# Tuning an antibody Fv against Pseudomonas aeruginosa AnvM

The target is AnvM, the anaerobic and virulence modulator of Pseudomonas aeruginosa. The site brings together its N-terminal segment, a leucine-rich surface formed by a strand and the C-terminal helix, and nearby loops. Nobody has measured binding for these designs, so every structure and outcome here is a computational prediction.

Target sequence: MMFERSPDDPLPLVYACSGCSNVAQLANDLALRLDRARLAEMSCIAGVGGDVPLLVRRARSGRPILALDGCPLHCVKGCLARHEVVPTLHLTLSEHGLKKRYGEDCEAQDAERLFVELERLLTPGGKRRCE

Starting Fv: VH: QVQLVQSGAEVKKPGASVKVSCKGSGYTFTRYVMHWVRQAPGQRLEWIGEIIVQFGTTKYNQKFKGRVTLTVDISASTAYMELSSLRSEDTAVYYCARQELFYSNAFDIWGQGTLVTVSS VL: DVVMTQSPLSLPVTPGEPASISCRSSQSLLLGGGNTFLNWYLQKPGQSPQLLIYGFSKRASGVPDRFSGSGSGTDFTLKISRVEAEDVGVYYCMQTLQSPYTFGQGTKVEIK

The two are predicted to dock like this:
């Protein structure tokens, strides 16, 4: 047994895209749910893309990063790349059983499925975020 | 105890395919990335690709140009590597190795290796 | 591809004496936030590789403290303060900064 997570490890950061499509809005909703469940800390991708010093420093902190893009335009990944930040895990939601559409939301069952999959992956680090 | 147990040695002819299995035990299979690495006789280790077990997301060394396919069966805690259109230079020991996704980039547990021999 | 170059390729050693292995990358393995994407493995004769050092300097669990790693963005060193007979095998450095992940040529350490 060579590596195990410590309870003292910081929560991963999560970034989500903000576009108007169903999958972009789901990415934001997933990131927010993860933050509120204390499984990740949501940070502002717009601040990273806008070169805001505090938010760039957070992105460059060395913490693990979950990047949630809705579609292959990869806006989140692109914002991070401006600052030489490579996400630990990058998901493009339209590649995970969803179709990109405008003017509607993703099905609730798909949203819940993706949340459960992310929750399973990110547990057990949840209670560390409030230190 | 954490371990990765691979399928047994294989002898194949050029042009055939081989599928190597890697069964994980003693840990939560879906929290890890499974990597595949090979070592031809007397040569350095060579990374083949990875699969993020939870999502089935793959990344491949372009050297293999669509000849490799990585899959997982989560219910069996088993990863698979299939290499097609075999050539004699594919003769090597093939290893699976795991990586904890978020807090380490290291391959901390390796399988015992599977010798694949490609000869006419 | 990031090229990893080790030296020496063969390292005969006397038990009880120090050994040092160099690894150089063709580009910096240091990324923002201070993470360095360099690992060291030992492959003992007839065995699969085992992790020694990760993050260029952190010992894996169960690795004796006679092993140490150091370096900077492109130049890395693995040191064995006092070589023991069980330390024989081939040592590999590996980068995990970018795909494809790549290994050095290996340094064969053997008792002379």
């Amino acid at each position: 047994m060579m590596f195990e997570r410590s309870p003292d490890d910081p929560l991963p950061l999560v970034y989500a895209c903000s576009g108007c499509s169903n999958v972009a809005q789901l990415a934001n909703d997933l990131a927010l749910r993860l933050d509120r469940a204390r499984l990740a800390e949501m940070s502002c991708i717009a601040g990273v893309g806008g070169d805001v010093p505090l938010l760039v420093r957070r992105a460059r902190s060395g913490r693990p990063i979950l990047a949630l893009d809705g579609c292959p335009l990869h806006c989140v990944k692109g914002c991070l790349a401006r600052h030489e930040v490579v996400p630990t895990l990058h998901l493009t939601l339209s590649e995970h059983g969803l179709k990109k559409r405008y003017g509607e939301d993703c099905e609730a069952q798909d949203a819940e499925r993706l949340f459960v999959e992310l929750e399973r992956l990110l547990t057990p680090g949840g209670k560390r975020r409030c230190e | 105890q954490v371990q990765l147990v691979q399928s047994g040695a294989e002898v194949k002819k050029p042009g055939a395919s081989v599928k190597v299995s890697c069964k994980g035990s003693g840990y939560t299979f879906t929290r890890y990335v499974m990597h595949w690495v090979r070592q031809a006789p007397g040569q350095r280790l060579e990374w083949i690709g990875e699969i993020i077990v939870q999502f089935g997301t793959t990344k491949y060394n372009q050297k293999f140009k669509g000849r490799v396919t990585l899959t997982v069966d989560i219910s069996a805690s088993t990863a698979y590597m299939e290499l097609s259109s075999l050539r004699s230079e594919d003769t090597a020991v093939y290893y699976c190795a795991r990586q904890e996704l978020f807090y380490s980039n290291a391959f901390d547990i390796w399988g015992q290796g599977t010798l694949v021999t490609v000869s006419s | 591809d990031v090229v990893m170059t080790q030296s020496p390729l063969s390292l005969p050693v006397t038990p009880g004496e120090p050994a040092s292995i160099s690894c150089r990358s063709s580009q910096s393995l240091l990324l923002g936030g201070g993470n360095t994407f360099l690992n060291w493995y030992l492959q003992k004769p007839g065995q699969s590789p085992q992790l020694l050092i990760y993050g260029f300097s952190k010992r894996a669990s169960g690795v004796p403290d006679r092993f140490s790693g150091s370096g900077s963005g492109t130049d890395f060193t693995l040191k064995i303060s006092r070589v023991e007979a069980e330390d024989v095998g081939v040592y590999y450095c590996m980068q995990t900064l970018q795909s494809p992940y790549t290994f050095g040529q290996g340094t064969k350490v053997e008792i002379k």

Binder residues carry H: for the heavy chain or L: for the light chain, and residues without a prefix belong to the target. Numbering runs sequentially along each chain and follows no antibody scheme.

In the starting model, H:Phe102 and H:Tyr103 of CDR-H3 span the target's leucine-rich surface and N-terminal segment, while H:Phe55 of CDR-H2 lies between strand and helix. CDR-L1 meets the backbone around Arg60 and Gly62.

## 1. H:Thr30, H:Leu101 and L:Ala60

Mutating H:threonine 30 to glutamate, H:leucine 101 to valine and L:alanine 60 to leucine makes predicted binding far weaker. Originally, H:Leu101 rests against Thr88, Leu89 and Leu121, while H:Thr30 grazes the helix and L:Ala60 grazes Met2. The mutant cannot be placed reliably on the target, so no single mutation can be blamed. The starting design stays.

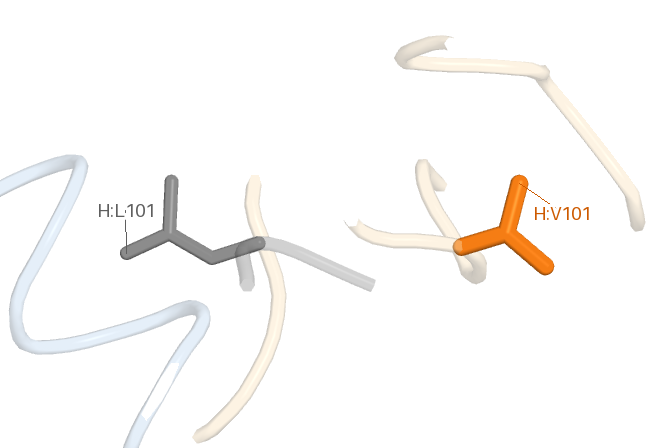
H:leucine 101 to valine, with the old binder laid onto the new pose, the old side chain gray and the new one orange; target residues would be blue, but none is close enough to draw. The close-ups each come from a single predicted structure, whose polar contacts are dashed; the discussion ignores those that don't recur across predictions.

## 2. H:Ser104, L:Gly33 and L:Ala60

This mutant combines H:serine 104 to threonine, L:glycine 33 to aspartate and L:alanine 60 to leucine, and it is predicted to bind much worse. Beforehand, H:Ser104 touches Phe3 and L:Gly33 shares a backbone hydrogen bond with Arg60. Each mutation adds bulk, but the new pose is too uncertain to show whether crowding matters. The mutant is dropped.

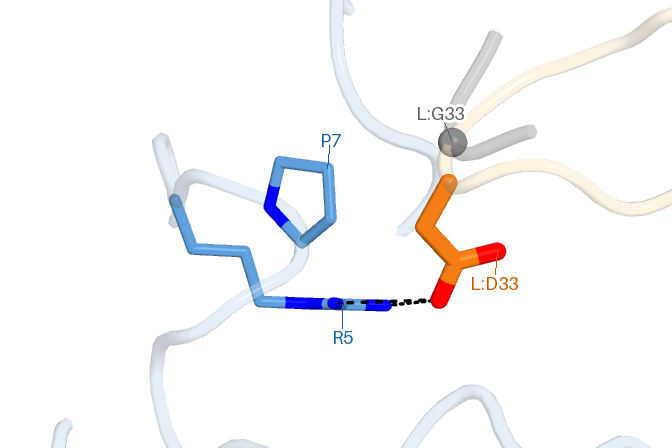
L:glycine 33 to aspartate, with the old binder overlaid on the new pose and target Arg5 and Pro7 drawn.

## 3. H:Gln54, H:Phe55 and H:Ile109

With H:glutamine 54 to glutamate, H:phenylalanine 55 to tyrosine and H:isoleucine 109 to valine, the Fv is predicted to bind far more weakly. The original residues contact Glu117, the leucine-rich surface and Met2, respectively. An acid beside Glu117 or a hydroxyl among leucines could be costly, though there is no dependable pose to check. Nothing is kept.

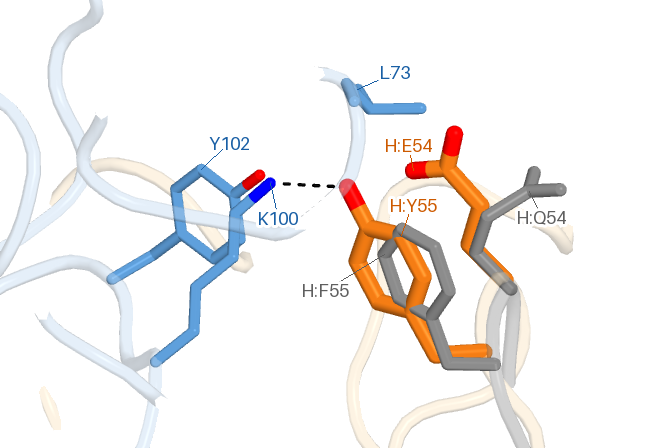
H:phenylalanine 55 to tyrosine and H:glutamine 54 to glutamate, with the old binder overlaid on the new pose near target Leu73, Lys100 and Tyr102.

## 4. H:Phe55, H:Glu100 and H:Leu101

Next come H:phenylalanine 55 to asparagine, H:glutamate 100 to lysine and H:leucine 101 to methionine. Predicted binding is much weaker, and the mutant is discarded. Its placement is unresolved, but the old contacts suggest why it suffers: asparagine removes a ring from the leucine-rich surface, and lysine puts a like charge where H:Glu100 forms a salt bridge with Arg5.

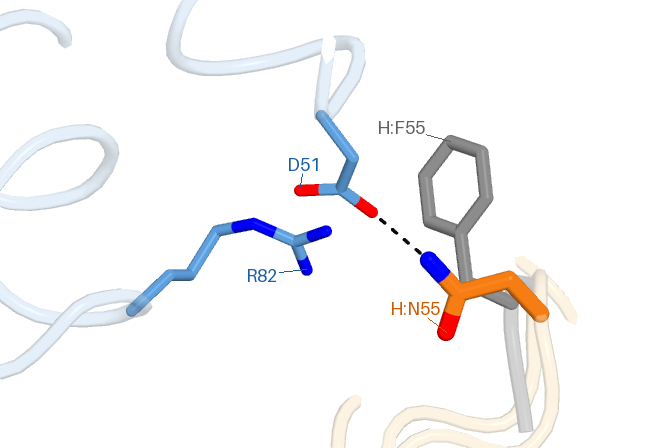
H:phenylalanine 55 to asparagine, with the old binder overlaid on the new pose near target Asp51 and Arg82.

## 5. H:Arg31, H:Phe102 and L:Gly32

Changing H:arginine 31 to phenylalanine, H:phenylalanine 102 to tryptophan and L:glycine 32 to leucine gives a mutant predicted to bind far worse. H:Arg31 normally hydrogen-bonds to the backbone of Leu121 and Thr123. H:Phe102 nestles among Pro64, Leu89, Leu121 and Leu122, where tryptophan may be too large, although no trustworthy pose confirms this. The starting design stands.

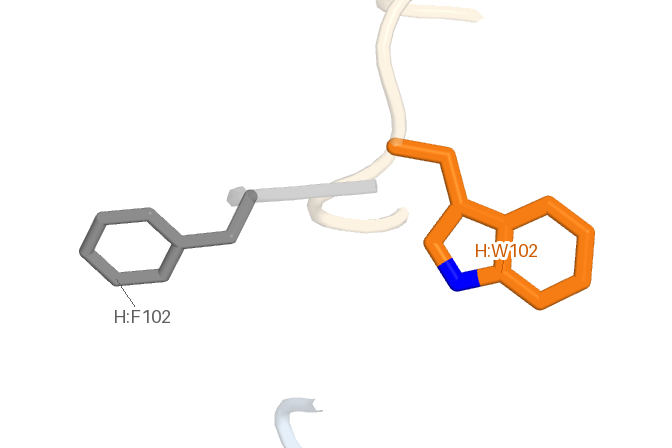
H:phenylalanine 102 to tryptophan, with the old binder overlaid on the new pose and no target residue near enough to draw.

## 6. H:Leu101

On its own, H:leucine 101 to valine leaves predicted binding about the same. The shorter CDR-H3 side chain keeps Leu89 but lets go of Thr88 and Leu121. New hydrogen bonds, from H:Tyr32 to the Phe3 backbone and from L:Gly32 to the Glu84 backbone, may compensate. Valine is not adopted here, but it cannot explain mutant 1 by itself.

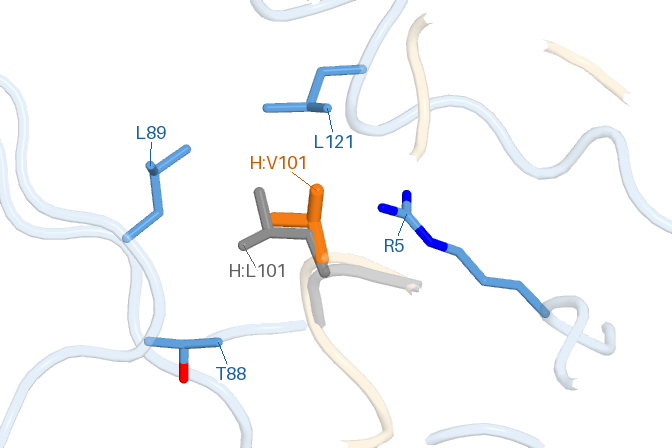
H:leucine 101 to valine, with target Arg5, Thr88, Leu89 and Leu121.

## 7. H:Arg31, H:Tyr103 and H:Asp108

After H:arginine 31 to serine, H:tyrosine 103 to arginine and H:aspartate 108 to glycine, predicted binding is far weaker. H:Tyr103 and H:Asp108 both lie against Phe3 and hydrogen-bond to the target's N-terminal backbone. Replacing them plausibly loosens that segment, and the new arginine might repel Arg5. No reliable complex emerges, and the mutations are dropped.

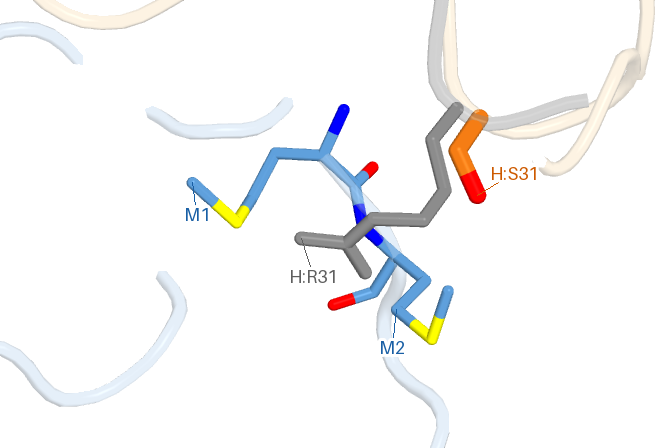
H:arginine 31 to serine, with the old binder overlaid on the new pose near target Met1 and Met2.

## 8. H:Phe102, H:Tyr103 and L:Ser61

The mutant with H:phenylalanine 102 to threonine, H:tyrosine 103 to threonine and L:serine 61 to glutamate is predicted to bind much more weakly. Threonines probably cannot cover the surface that the CDR-H3 rings span from Phe3 to Leu122, and L:Ser61's contact with Met2 may also be disturbed. The new pose is uncertain, and the starting design remains the best design so far.

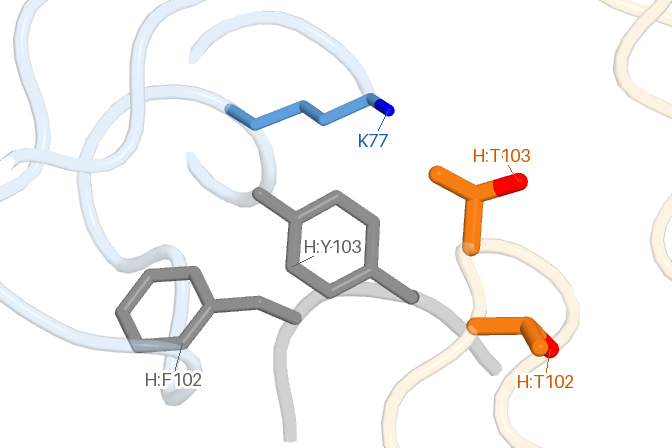
H:tyrosine 103 to threonine and H:phenylalanine 102 to threonine, with the old binder overlaid on the new pose near target Lys77.

## 9. H:Thr57 and L:Gly33

With H:threonine 57 to isoleucine and L:glycine 33 to aspartate, the Fv is predicted to bind better and becomes the best design so far. In CDR-H2, isoleucine settles against His96, which threonine only brushes. L:Asp33 lies against Arg60 and Gly62, and neighbouring L:Gly32 now supplies a backbone hydrogen bond to Arg60. An acid should suit that basic neighbour, although no salt bridge appears. Either mutation could account for the gain.

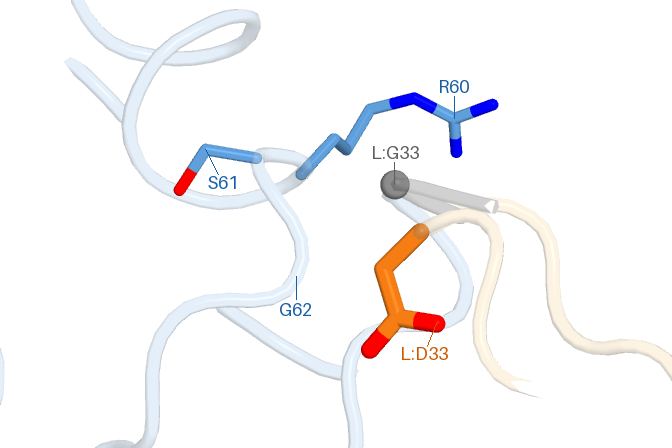
L:glycine 33 to aspartate, with target Arg60, Ser61 and Gly62.

## 10. H:Leu101, H:Asn105 and L:Ala60

Here the mutations are H:leucine 101 to valine, H:asparagine 105 to threonine and L:alanine 60 to leucine. Predicted binding is stronger, and all three carry forward. In CDR-L2, leucine reaches Met1, Met2 and Phe3, where alanine makes no lasting contact. That hydrophobic packing is a likely contributor, though it is not isolated. H:Val101 touches Leu89 and Leu121, H:Thr105 stays off the target, and H:Phe55 loses Leu89.

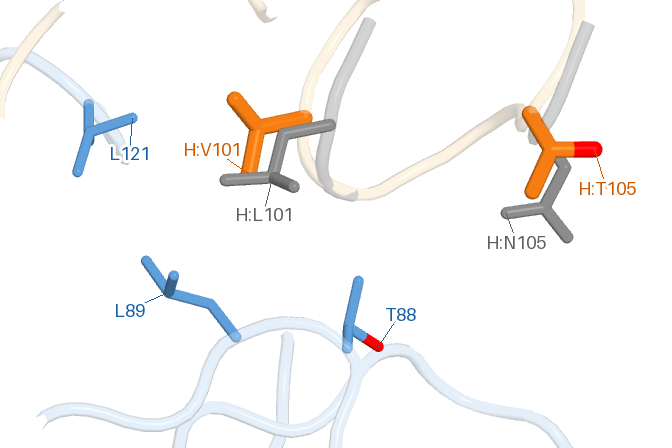
H:leucine 101 to valine and H:asparagine 105 to threonine, with target Thr88, Leu89 and Leu121.

## 11. H:Val101, H:Ser104 and H:Thr105

Mutating H:valine 101 to leucine, H:serine 104 to threonine and H:threonine 105 to aspartate leaves predicted binding essentially unchanged. Leucine meets Leu89 and Leu121 as valine does, threonine keeps serine's contact with Phe3, and aspartate has no steady target partner. These positions seem to tolerate modest changes, but the mutant is not kept.

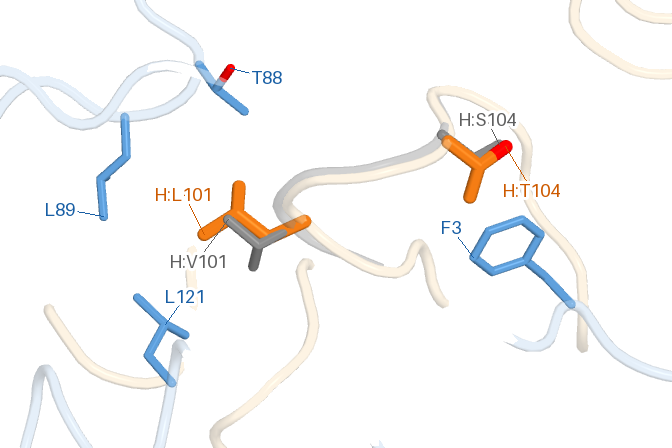
H:valine 101 to leucine and H:serine 104 to threonine, with target Phe3, Thr88, Leu89 and Leu121.

## 12. H:Arg31, H:Ile57 and H:Tyr103

Combining H:arginine 31 to glutamate, H:isoleucine 57 to serine and H:tyrosine 103 to threonine gives far weaker predicted binding. The replaced residues hold separate parts of the site: the helix end, His96 and the N-terminal segment. Glutamate might ease the like-charge approach of H:Arg31 to Arg5, but the lost packing presumably outweighs any relief. The mutant has no credible pose and is set aside.

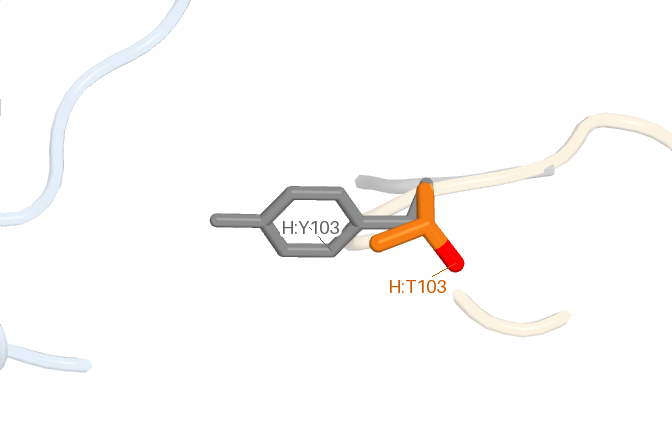
H:tyrosine 103 to threonine, with the old binder overlaid on the new pose and no target residue within drawing range.

## 13. H:Gln54, H:Phe55 and H:Tyr103

This mutant carries H:glutamine 54 to asparagine, H:phenylalanine 55 to valine and H:tyrosine 103 to phenylalanine. It is predicted to bind much worse and is discarded. Valine is unlikely to match the ring's reach across Leu91, His96, Glu117 and Leu121, and removing the tyrosine hydroxyl probably costs the hydrogen bond to the Pro10 backbone. The pose is too doubtful to separate these explanations.

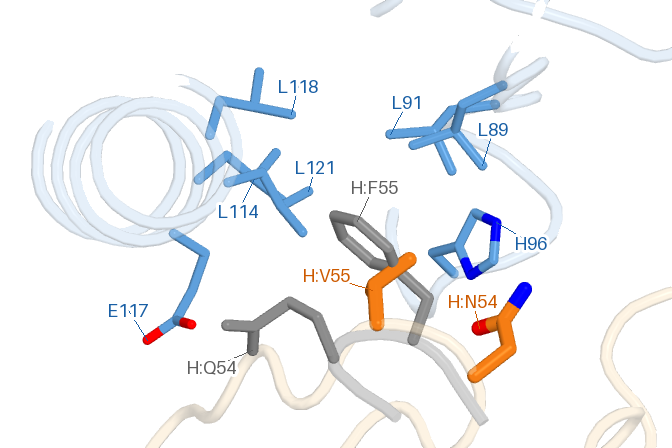
H:phenylalanine 55 to valine and H:glutamine 54 to asparagine, with target residues including Leu91, His96, Glu117 and Leu121.

## 14. H:Gln54

With only H:glutamine 54 to asparagine, the Fv is predicted to bind slightly more weakly. The shorter amide gains a hydrogen bond to Arg120 but gives up packing against Glu117 and Leu121, apparently a small net loss. Glutamine stays. So mild an effect suggests that the aromatic mutations contribute to the large drop in mutant 13.

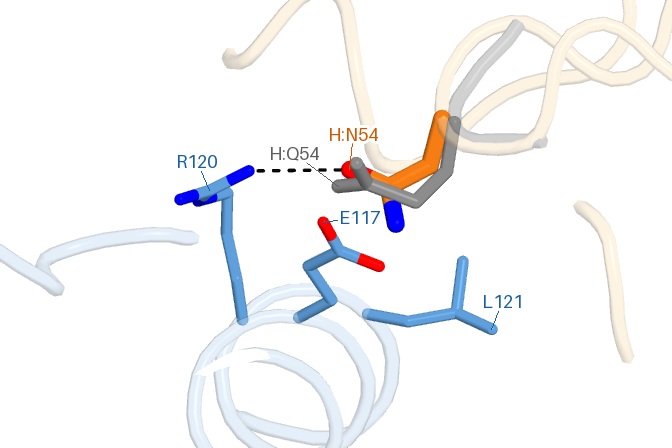
H:glutamine 54 to asparagine, with target Glu117, Arg120 and Leu121.

## 15. H:Thr30

The single mutation H:threonine 30 to glutamate makes predicted binding slightly stronger and is carried forward. Threonine in CDR-H1 hardly reaches the helix, whereas glutamate lies along Arg120 and forms a salt bridge with it. H:Gln54 also gains a hydrogen bond to Arg120. The benefit may be small because charged groups give up favorable contact with water when they pair.

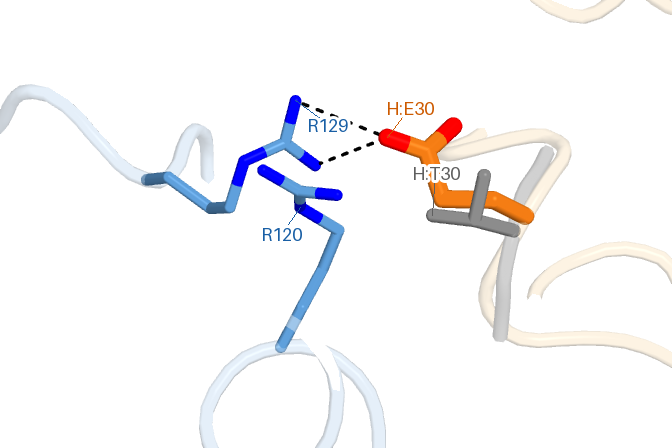
H:threonine 30 to glutamate, with target Arg120 and Arg129.

## 16. H:Arg31 and H:Gln54

After H:arginine 31 to lysine and H:glutamine 54 to valine, the mutant is predicted to bind about equally well. Lysine preserves the hydrogen bonds to the Arg120 and Thr123 backbone without coming close to Arg5. Valine keeps Glu117 but loses Leu121 and the Arg120 hydrogen bond, while H:Phe55 slips off His96 and Leu121. Gains and losses may cancel, and neither mutation is kept.

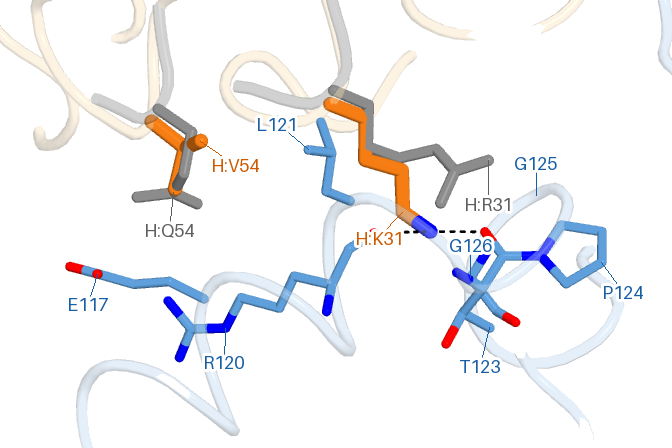
H:arginine 31 to lysine and H:glutamine 54 to valine, with target residues including Glu117, Arg120, Leu121 and Thr123.

## 17. L:Asp33 and L:Leu60

Changing L:aspartate 33 to asparagine and L:leucine 60 to alanine weakens predicted binding, so the best design so far stands. Asparagine retains the contacts with Arg60 and Gly62, but alanine no longer reaches Met1, Met2 or Phe3. Lost hydrophobic packing is a natural explanation. However, the mutant also lacks the charge near Arg60 and the salt bridge between H:Glu30 and Arg120.

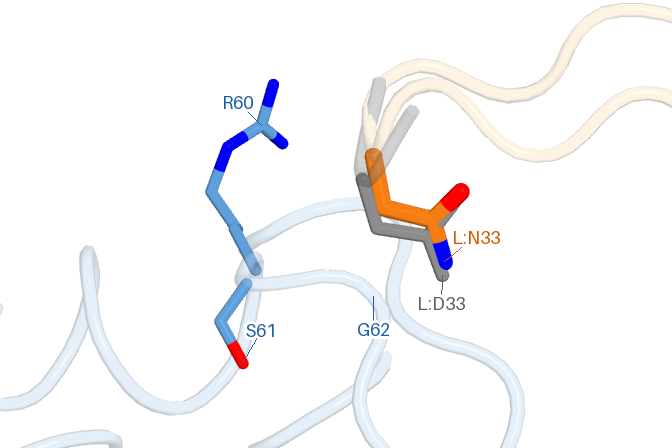
L:aspartate 33 to asparagine, with target Arg60, Ser61 and Gly62.

## 18. H:Glu30, H:Arg31 and H:Tyr103

With H:glutamate 30 to threonine, H:arginine 31 to lysine and H:tyrosine 103 to tryptophan, the Fv is predicted to bind worse. The Arg120 salt bridge disappears, although lysine still holds the backbone at the helix end. Tryptophan keeps Phe3, Arg5 and Pro12 but trades Asp9 and Pro64 for Leu11 and Pro124, and its hydrogen bond goes to Leu122 instead of Pro10. H:Ile57 also leaves His96, suggesting a wider shift. Nothing carries forward.

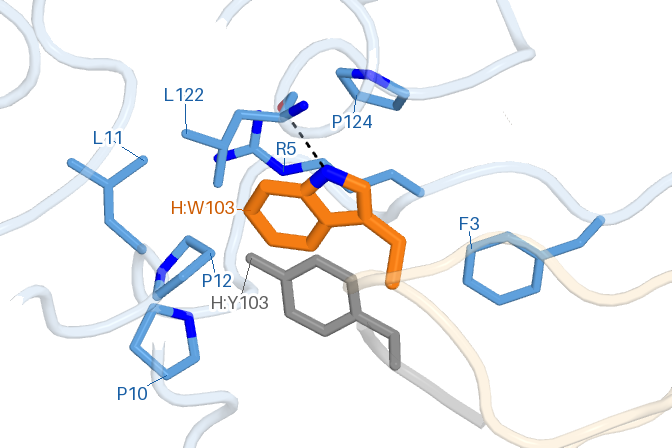
H:tyrosine 103 to tryptophan, with target residues including Phe3, Arg5, Pro10, Leu122 and Pro124.

## 19. H:Gln99, H:Ser104 and L:Leu31

The mutant with H:glutamine 99 to arginine, H:serine 104 to threonine and L:leucine 31 to glycine is predicted to bind more tightly, and all three mutations are kept. Threonine touches Phe3 just as serine does, and the other positions have no steady target contact before or after. The contacts do not explain this gain; an effect on loop shape is one possibility.

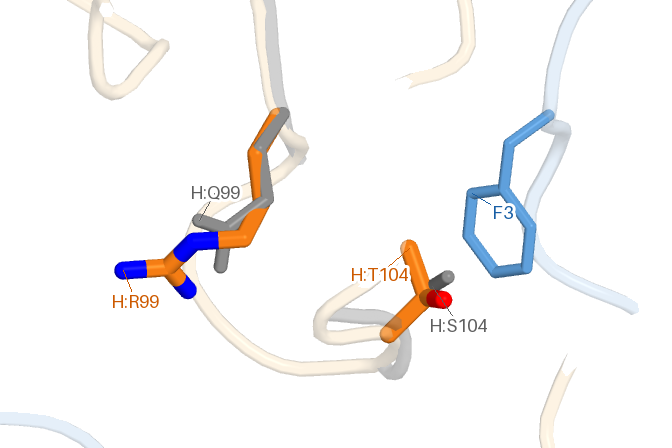
H:serine 104 to threonine and H:glutamine 99 to arginine, with target Phe3.

## What the predictions favor against AnvM

Mutant 19 is the best design overall and is predicted to bind far better than the start. Its new residues are H:Glu30, H:Ile57, H:Arg99, H:Val101, H:Thr104, H:Thr105, L:Gly31, L:Asp33 and L:Leu60.

Final Fv: VH: QVQLVQSGAEVKKPGASVKVSCKGSGYTFERYVMHWVRQAPGQRLEWIGEIIVQFGITKYNQKFKGRVTLTVDISASTAYMELSSLRSEDTAVYYCARREVFYTTAFDIWGQGTLVTVSS VL: DVVMTQSPLSLPVTPGEPASISCRSSQSLLGGDGNTFLNWYLQKPGQSPQLLIYGFSKRLSGVPDRFSGSGSGTDFTLKISRVEAEDVGVYYCMQTLQSPYTFGQGTKVEIK

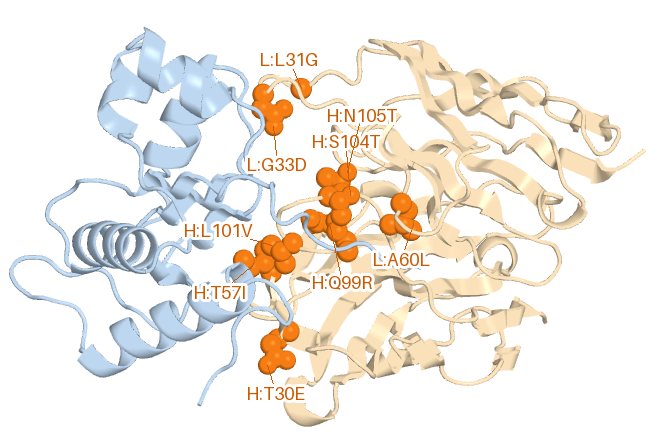
The whole final complex, with the target pale blue, the binder pale orange and side chains that differ from the start as orange spheres.

The predictions favor an aromatic core: H:Phe55 against Leu91, His96 and the helix, H:Phe102 among Pro64 and the leucines, and H:Tyr103 along the N-terminal segment. Every mutant altering these rings is predicted to bind worse, although each also carries other mutations.

Around that core, the favored design places hydrophobic side chains at L:Leu60 for the target's N-terminus and at H:Ile57 for His96. Acids face arginines, with H:Glu100 pairing with Arg5, H:Glu30 pairing with Arg120 and L:Asp33 lying beside Arg60. Long polar side chains at H:Arg31 and H:Gln54 serve the helix and its end, while H:Asp108 holds the Phe3 backbone.

Context matters too, since every mutation in mutants 1 and 2 ends up in the final design. The predictions thus favor retesting peripheral mutations in new combinations, while avoiding changes that shrink or enlarge the central rings, uncover the hydrophobic N-terminus or remove the acids that meet the target's arginines.